# Mutations in a minibinder against a DUF6933 domain-containing protein

The target was a DUF6933 domain-containing protein from Gammaproteobacteria.

Target sequence: MIRLHCTKDLLKRLPLQANGRIRTPRHSRVAANDDDLETRLSGWHAKRLLIQRRQCLLFVHDATRFPVFVPAVLKAVFAALDYHFSTSFMNTLLKTGADNELMDRAQAALAPLVCDSVCDRSVQGTMNQMGQDLDYLFDDDRTPVNELTGYRQGAWLADRPCMVKGGKECLWPKQAMRDFLLDQGH

Starting binder sequence: MTAKELVRELYELARELFEAIDNSSVDDPDDDPEVKKIKKEIKKTIKELVKVAGLEDEYKDDDIDKFFLPDDGIDLLAIYEIADSARR

Predicted starting complex, target first:
Amino acid sequence: MIRLHCTKDLLKRLPLQANGRIRTPRHSRVAANDDDLETRLSGWHAKRLLIQRRQCLLFVHDATRFPVFVPAVLKAVFAALDYHFSTSFMNTLLKTGADNELMDRAQAALAPLVCDSVCDRSVQGTMNQMGQDLDYLFDDDRTPVNELTGYRQGAWLADRPCMVKGGKECLWPKQAMRDFLLDQGH
Amino acid sequence: MTAKELVRELYELARELFEAIDNSSVDDPDDDPEVKKIKKEIKKTIKELVKVAGLEDEYKDDDIDKFFLPDDGIDLLAIYEIADSARR
Repeated sequence: MIRLHCTKDLLKRLPLQANGRIRTPRHSRVAANDDDLETRLSGWHAKRLLIQRRQCLLFVHDATRFPVFVPAVLKAVFAALDYHFSTSFMNTLLKTGADNELMDRAQAALAPLVCDSVCDRSVQGTMNQMGQDLDYLFDDDRTPVNELTGYRQGAWLADRPCMVKGGKECLWPKQAMRDFLLDQGH
Repeated sequence: MTAKELVRELYELARELFEAIDNSSVDDPDDDPEVKKIKKEIKKTIKELVKVAGLEDEYKDDDIDKFFLPDDGIDLLAIYEIADSARR
């Protein structure tokens, strides 16, 4: 499984089962690693954003701050979130220039989401900053957000420095995710 | 080519597709000859993966076009599921 820490606002929109798994249509299910064991990729936060009056989702990886942006979501995306998260993560990672070894490791770590309301304030701070960066990016209204996959925006966010530990450290999500996935579980 | 080798080929082609779309000077990238060339190679490679997986009856030509996402990506998760079902 992949643990997903949601804001309460997002959690209310998800068709959750009692165990925190999403009630997903069969054709939209992630079948790999469909057990109670966390994969290497586990530990994300997610929030809902409004951009150009459209619902969007931002996911941030806890350990690396790697972002996944899913623009202009409709109700059906919430029921198929396992699929959309996994597809958007893999395409965003590929767009950051990930090589075949990195893609193979990421693919092996895909799993269904298990959602809760736990909040890490440091990761929430990163999500808030990235939300502001996205608001700035769309401020001039040139590109309709509902025409995008979000991979370009996610890759752009991943190649920007994140200030962590109260501004005492700088984290580059693209490089951090690469190092994290290439680290053989040490 | 094995299913795993075809998936890795699709990673390379998808990187090329991203670059070709990003670098296109044509108003609609779908009209760009370089983008069209890469999409043709992706479609050919997906058809070979479907054949290796023994799923030709489940994936007709119209189904192959659905692997292209609306903007600039391919459905890597669906590609992985075909490859995982393959008997090599």

All structures and binding outcomes described here were predicted computationally, and none was measured experimentally.

## Design 1

Binder phenylalanine 18, which lay against target Asn91, Leu94, Lys95 and Tyr151, was mutated to tyrosine. Against the target, the variant was predicted to perform worse than the starting binder, which remained the working design. Tyr18 hydrogen-bonded to Asn91 but lost Tyr151, and binder Asp22 lost its salt bridge to Lys95. The added hydroxyl may have fitted poorly in a site suited to nonpolar side chains.

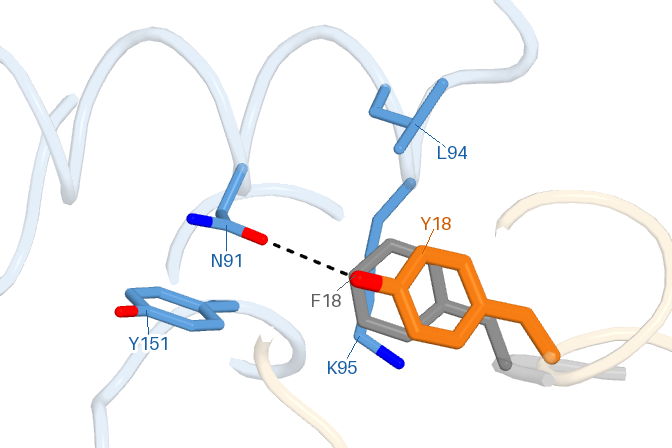
Phenylalanine 18 (gray) to tyrosine (orange), with target Asn91, Leu94, Lys95 and Tyr151 (blue). The close-ups each come from a single predicted structure, whose polar contacts are dashed; only those that persist from model to model count as bonds in the text.

## Design 2

Aspartate 22 to asparagine was combined with glutamate 81 to methionine. Asp22 had formed a salt bridge with target Lys95, while Glu81 only grazed target Arg29. Set against the working design, the variant was a weaker predicted binder and was dropped. Asn22 hydrogen-bonded to target Arg152 instead, and Met81 stayed peripheral. Loss of the charge pair was a plausible cause, although neither mutation was tested alone.

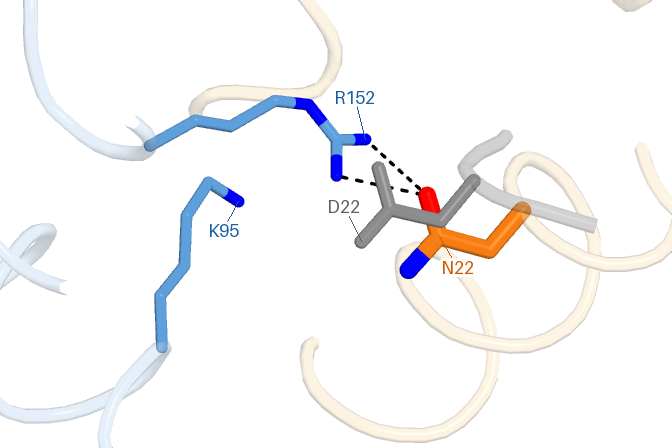
Aspartate 22 to asparagine, with target Lys95 and Arg152.

## Design 3

Arginine 15 to glutamate was paired with leucine 77 to phenylalanine. Arg15 had touched target Leu94 and hydrogen-bonded to Asn100 and the Ala98 backbone; Leu77 had rested on target Tyr83 and Ser86. Swapped into the working design, the mutations severely impaired predicted binding and were discarded. No reliable binding arrangement emerged. Glutamate's inability to donate arginine's hydrogen bonds, or crowding by the aromatic ring, could have contributed.

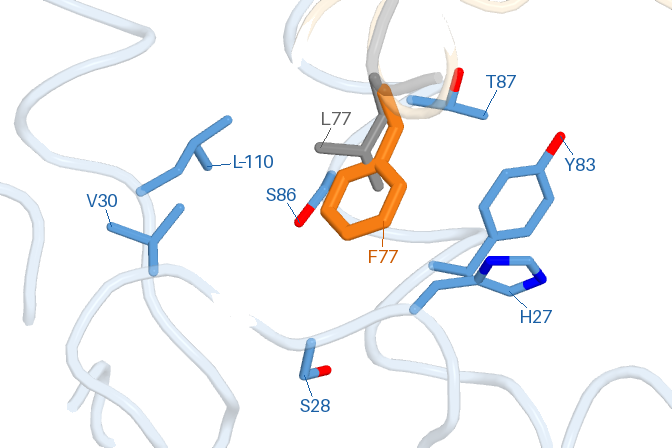
Leucine 77 to phenylalanine, with target residues including Tyr83, Ser86 and Thr87.

## Design 4

Arginine 15 to valine accompanied tyrosine 80 to serine. Arg15 had engaged target Leu94, Ala98 and Asn100, and Tyr80 had leaned on target Gln107. With both mutations in place, the binder was expected to bind more loosely, and neither was kept. Val15 retained only Leu94, while Ser80 still met Gln107. The missing arginine hydrogen bonds probably mattered, though the serine's effect could not be separated.

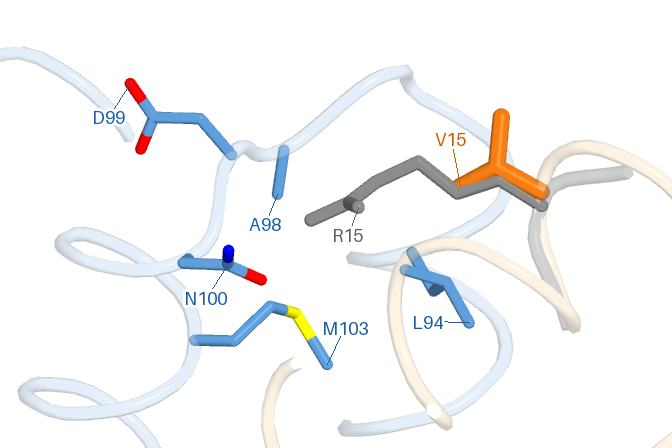
Arginine 15 to valine, with target residues including Leu94, Ala98 and Asn100.

## Design 5

Binder aspartate 72, salt-bridged to target Lys95 and hydrogen-bonded to Thr149, was mutated to isoleucine. The variant performed worse than the working design in the predictions and was set aside. Ile72 made no lasting target contact, suggesting that this position needed a polar, preferably acidic, group to engage the basic surface opposite.

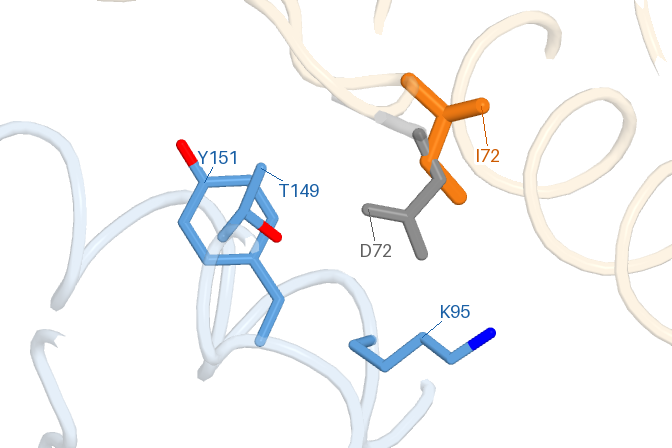
Aspartate 72 to isoleucine, with target Lys95, Thr149 and Tyr151.

## Design 6

Arginine 8 to aspartate was combined with isoleucine 74 to leucine. Arg8 had touched target Asn100 and formed a salt bridge with Asp104; Ile74 had made a backbone hydrogen bond to target Asn91. Compared with the working design, the variant was a stronger predicted binder, and both mutations were carried forward.

Asp8 made a backbone hydrogen bond to Asn100 but sat near the like charge of Asp104, which now paired with binder Lys4. Leu74 preserved the bond to Asn91. The replacement salt bridge may have offset the repulsion, but neither mutation could be credited individually.

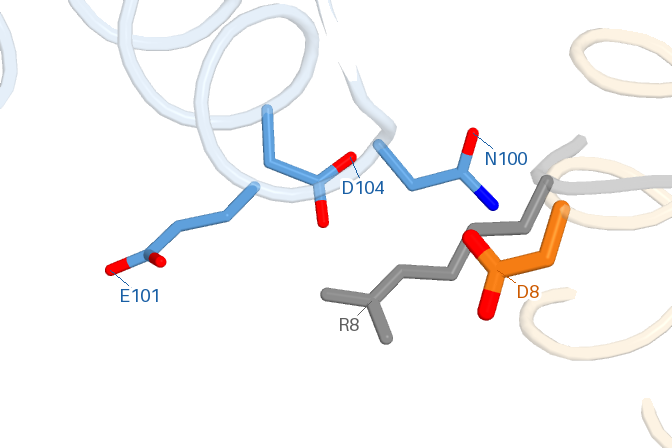
Arginine 8 to aspartate, with target Asn100, Glu101 and Asp104.

## Design 7

Binder tyrosine 80, which rested against target Gln107, was mutated to histidine. Introduced into the working design, the mutation boosted predicted binding and was retained. His80 kept the Gln107 contact, and binder Asp71 gained a hydrogen bond to target Thr149. A smaller polar ring may have suited the glutamine better, although the local contacts did not explain the gain.

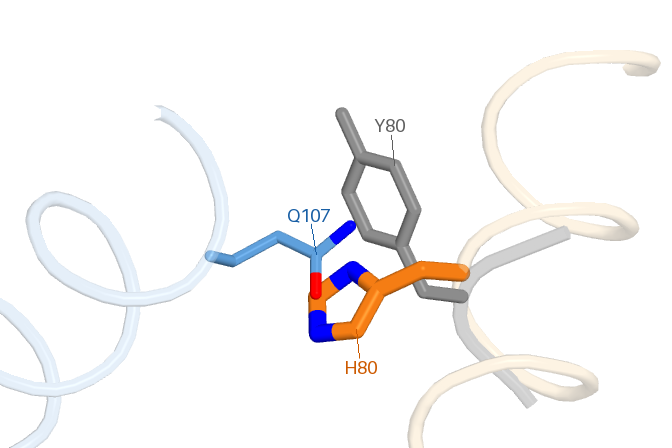
Tyrosine 80 to histidine, with target Gln107.

## Design 8

Binder leucine 69, by now only brushing target Tyr83, Thr87, Asn91 and Tyr151, was mutated to valine. With this mutation, the binder was predicted to bind as before, so leucine stayed. Val69 and binder Phe18 both settled against Tyr151, while binder Asp72 lost a salt bridge it had formed with target Arg152. These changes may have cancelled out.

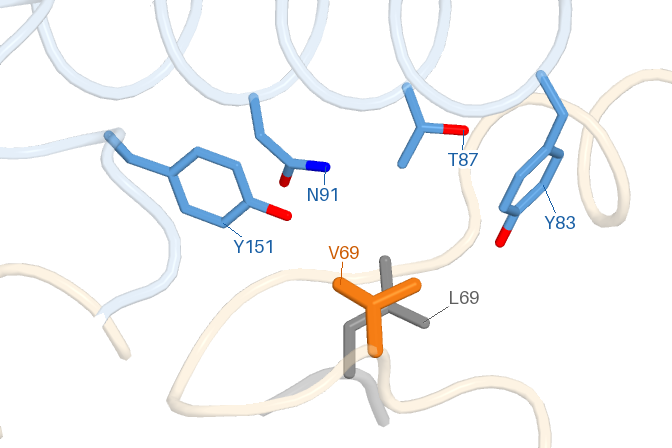
Leucine 69 to valine, with target Tyr83, Thr87, Asn91 and Tyr151.

## Design 9

Tyrosine 11 to phenylalanine was paired with phenylalanine 18 to proline. Tyr11 had contacted target Asn100 and Met103, and Phe18 target Leu94 and Lys95. The variant was predicted to perform far worse than the working design and was discarded. Phe11 kept both contacts, whereas Pro18 scarcely reached the target. Proline, which removes the aromatic surface and tends to disrupt helices, was the likelier cause, though it was not tested alone.

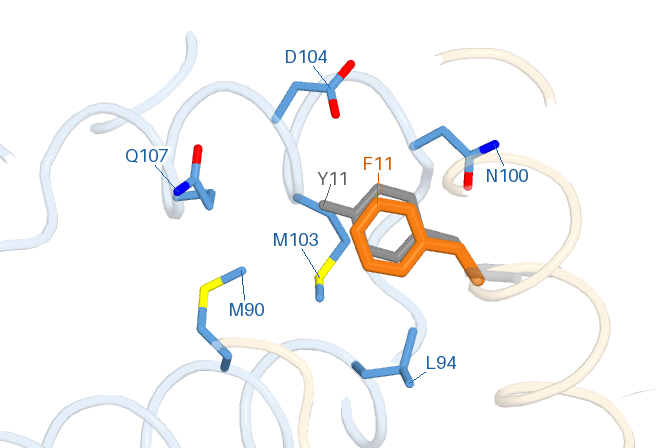
Tyrosine 11 to phenylalanine, with target residues including Asn100 and Met103.

## Design 10

Binder lysine 4, the salt-bridge partner of target Asp104, was mutated to asparagine. Relative to the working design, the variant was a weaker predicted binder and was dropped. The shorter, neutral Asn4 found no stable contact, probably leaving the repulsion between binder Asp8 and target Asp104 uncompensated.

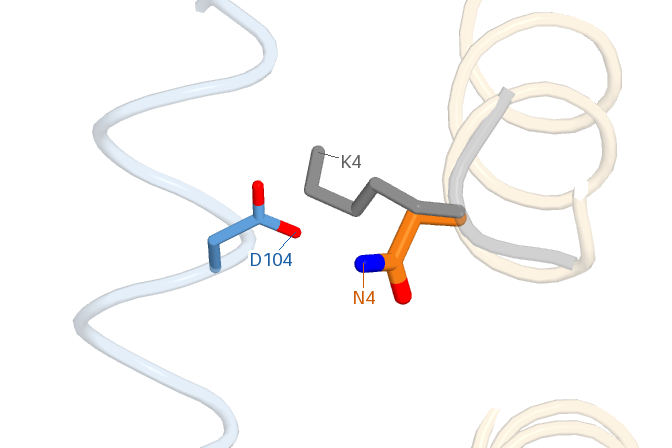
Lysine 4 to asparagine, with target Asp104.

## Design 11

Lysine 4 to threonine accompanied leucine 74 to glutamine. Lys4 had paired with target Asp104, and the Leu74 backbone with target Asn91. Placed in the working design, the mutations impaired computed binding and were not kept. Thr4 lost the salt bridge, while Gln74 maintained the backbone bond. This again pointed to a need for positive charge at position 4, without excluding a cost from glutamine.

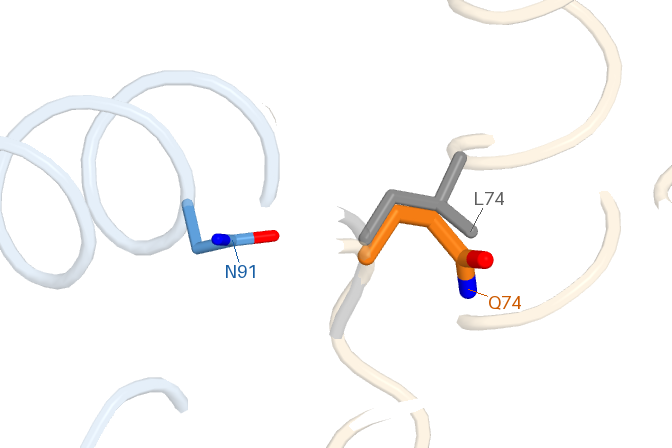
Leucine 74 to glutamine, with target Asn91.

## Design 12

Binder leucine 76, seated against target Met90 and Asn91, was mutated to glycine. Once mutated, the binder was predicted to bind much more loosely, so leucine was retained. Gly76 merely skimmed target Gln107, and binder Asp72 lost its salt bridge to target Arg152. Removing the side chain probably left a gap in the hydrophobic packing and may have destabilized the binder's helix.

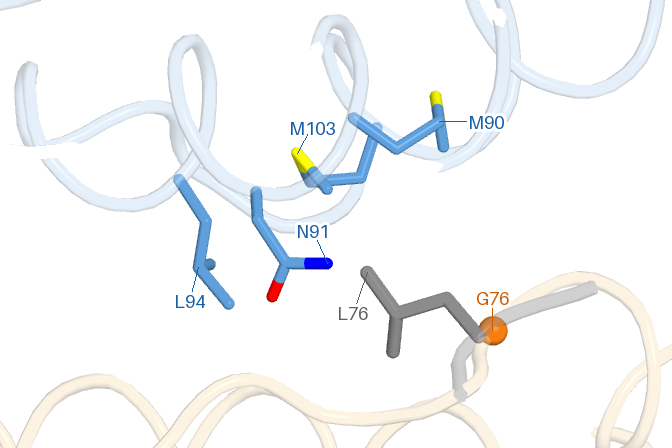
Leucine 76 to glycine, with target Met90, Asn91, Leu94 and Met103.

## Design 13

Binder tyrosine 11, which lay across target Asn100 and Met103, was mutated to histidine. Against the target, the variant had poorer predicted performance than the working design and was dropped. His11 kept Met103 and hydrogen-bonded to Asn100, but binder Asp8 lost its bond to Asn100 and binder Asp71 its salt bridge to target Arg152. The new hydrogen bond apparently did not make up for the smaller ring.

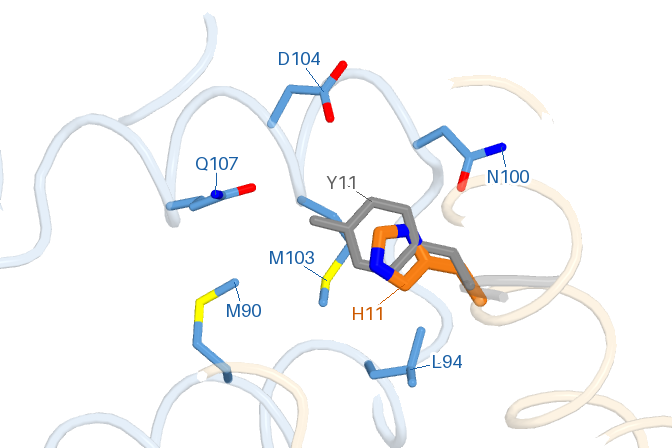
Tyrosine 11 to histidine, with target residues including Asn100 and Met103.

## Design 14

Binder isoleucine 21, in marginal contact with target Arg152, was mutated to valine. Set against the working design, the variant was a stronger predicted binder and replaced it. Val21 remained marginal, but binder Phe18 regained target Tyr151 and binder Asp71 added a backbone hydrogen bond to Arg152. Trimming the side chain may have let the surrounding surfaces fit more closely.

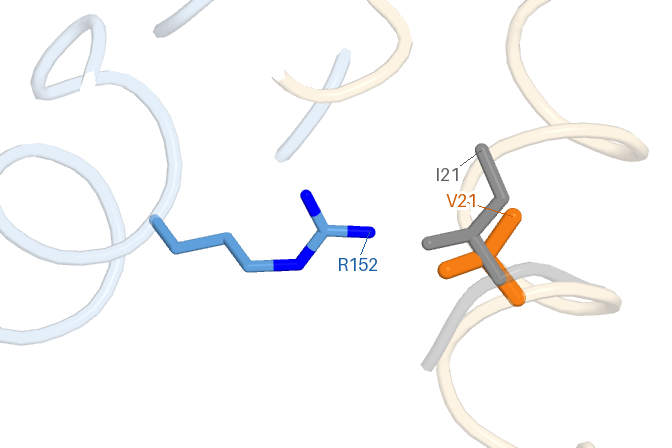
Isoleucine 21 to valine, with target Arg152.

## Design 15

Alanine 14 to leucine was combined with leucine 77 to isoleucine. Ala14 had touched target Leu94, and Leu77 target Tyr83 and Ser86. Swapped into the working design, the pair impaired modelled binding and was discarded. Both positions kept their partners and Ile77 added target Thr87, but binder Asp8, Asp71 and Asp72 each lost a polar interaction. Either added bulk or altered branching may have shifted the binder.

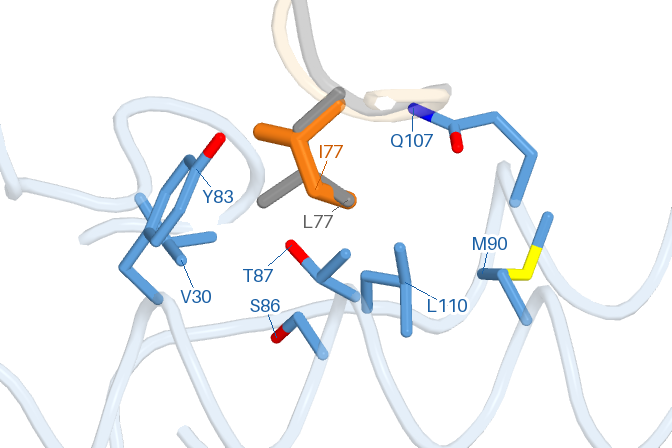
Leucine 77 to isoleucine, with target residues including Tyr83, Ser86 and Thr87.

## Design 16

Phenylalanine 18 to methionine accompanied aspartate 30 to asparagine. Phe18 had contacted target Leu94, Lys95, Tyr151 and Arg152; Asp30, in a loop, had no consistent target partner. With both mutations, the binder was expected to bind about as before, and neither was adopted. Met18 lay against target Asn91, Leu94 and Lys95, while Asn30 remained unengaged. A flexible hydrophobic side chain appeared able to stand in for the ring.

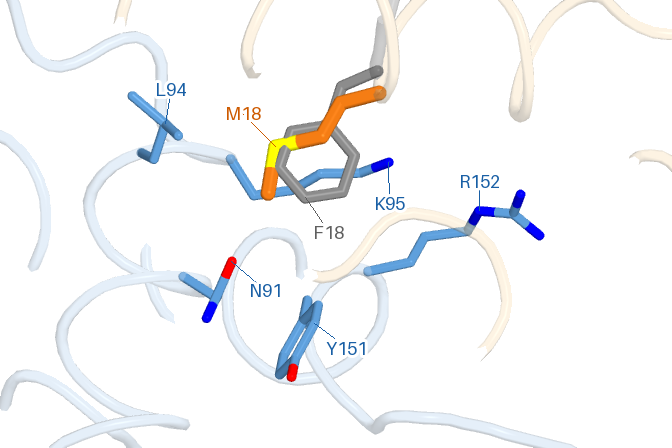
Phenylalanine 18 to methionine, with target Asn91, Leu94, Lys95, Tyr151 and Arg152.

## Design 17

Binder leucine 74, whose backbone hydrogen-bonded to target Asn91, was mutated to tyrosine. The variant was predicted to perform far worse than the working design and was dropped. The backbone bond survived, but binder Arg15, Phe18 and Asp22 lost contacts with target Leu94, Tyr151 and Lys95, respectively. The bulky ring may have displaced the binder's first helix, which carried all three.

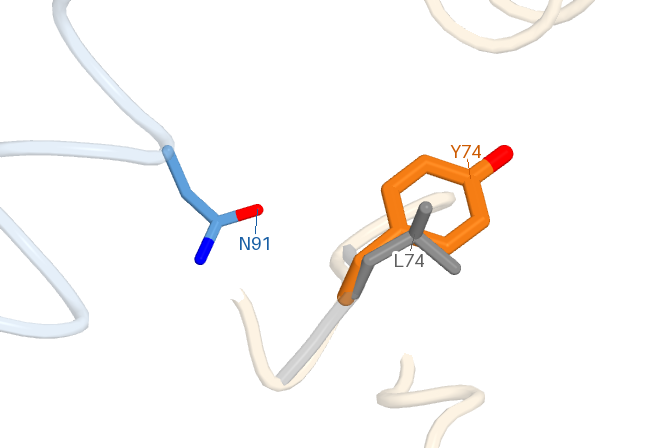
Leucine 74 to tyrosine, with target Asn91.

## Design 18

Binder valine 52, in the second helix and without a persistent target contact, was mutated to leucine. Compared with the working design, the variant was an equivalent predicted binder, so valine stayed. Leu52 likewise did not engage the target, which probably explained the tolerance.

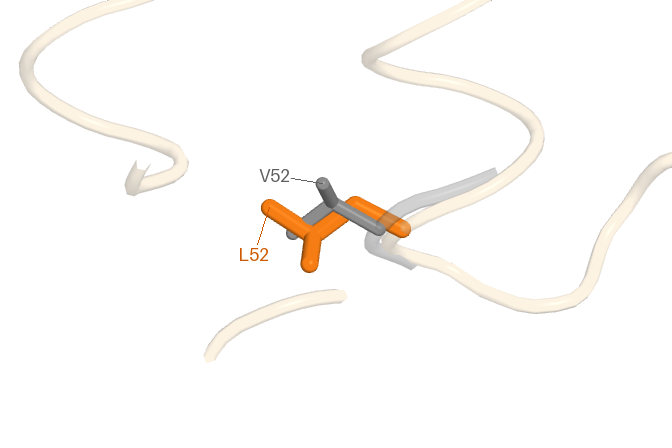
Valine 52 to leucine, with no target residue near enough to be shown.

## Final design

The best design combined arginine 8 to aspartate, isoleucine 21 to valine, isoleucine 74 to leucine and tyrosine 80 to histidine. It was predicted to bind far better than the starting binder, through a confidently modelled interface.

Final binder sequence: MTAKELVDELYELARELFEAVDNSSVDDPDDDPEVKKIKKEIKKTIKELVKVAGLEDEYKDDDIDKFFLPDDGLDLLAIHEIADSARR

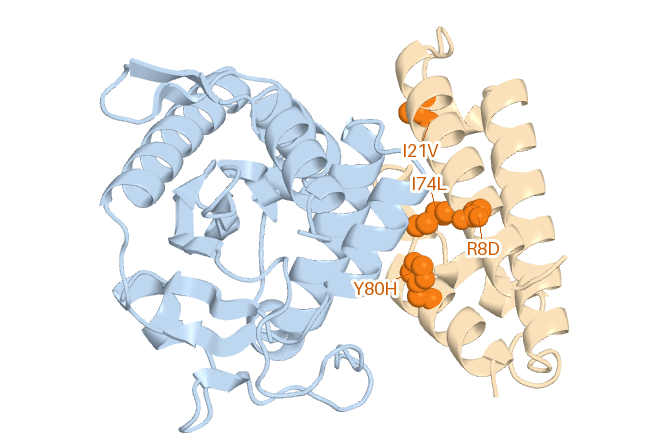
The final complex, with the target pale blue, the binder pale orange and the mutated side chains as orange spheres.

The predictions favored hydrophobic packing along the target's helices: a large aromatic ring at binder position 11 against target Met103, phenylalanine or possibly methionine at 18 against Leu94 and Lys95, and leucines at 76 and 77 against Met90 and Tyr83. Around these, they favored complementary polar groups, with binder Lys4 facing target Asp104, binder Arg15 bonding to target Ala98 and Asn100, and binder aspartates 22, 71 and 72 facing the basic patch of target Lys95 and Arg152.

Modest size was preferred elsewhere in the binder, with valine at 21, histidine at 80 and an aliphatic residue at 74, whose backbone held target Asn91. The predictions disfavored designs that removed the charges at 4, 15, 22 or 72, or that placed histidine at 11, tyrosine or proline at 18, tyrosine at 74 or glycine at 76.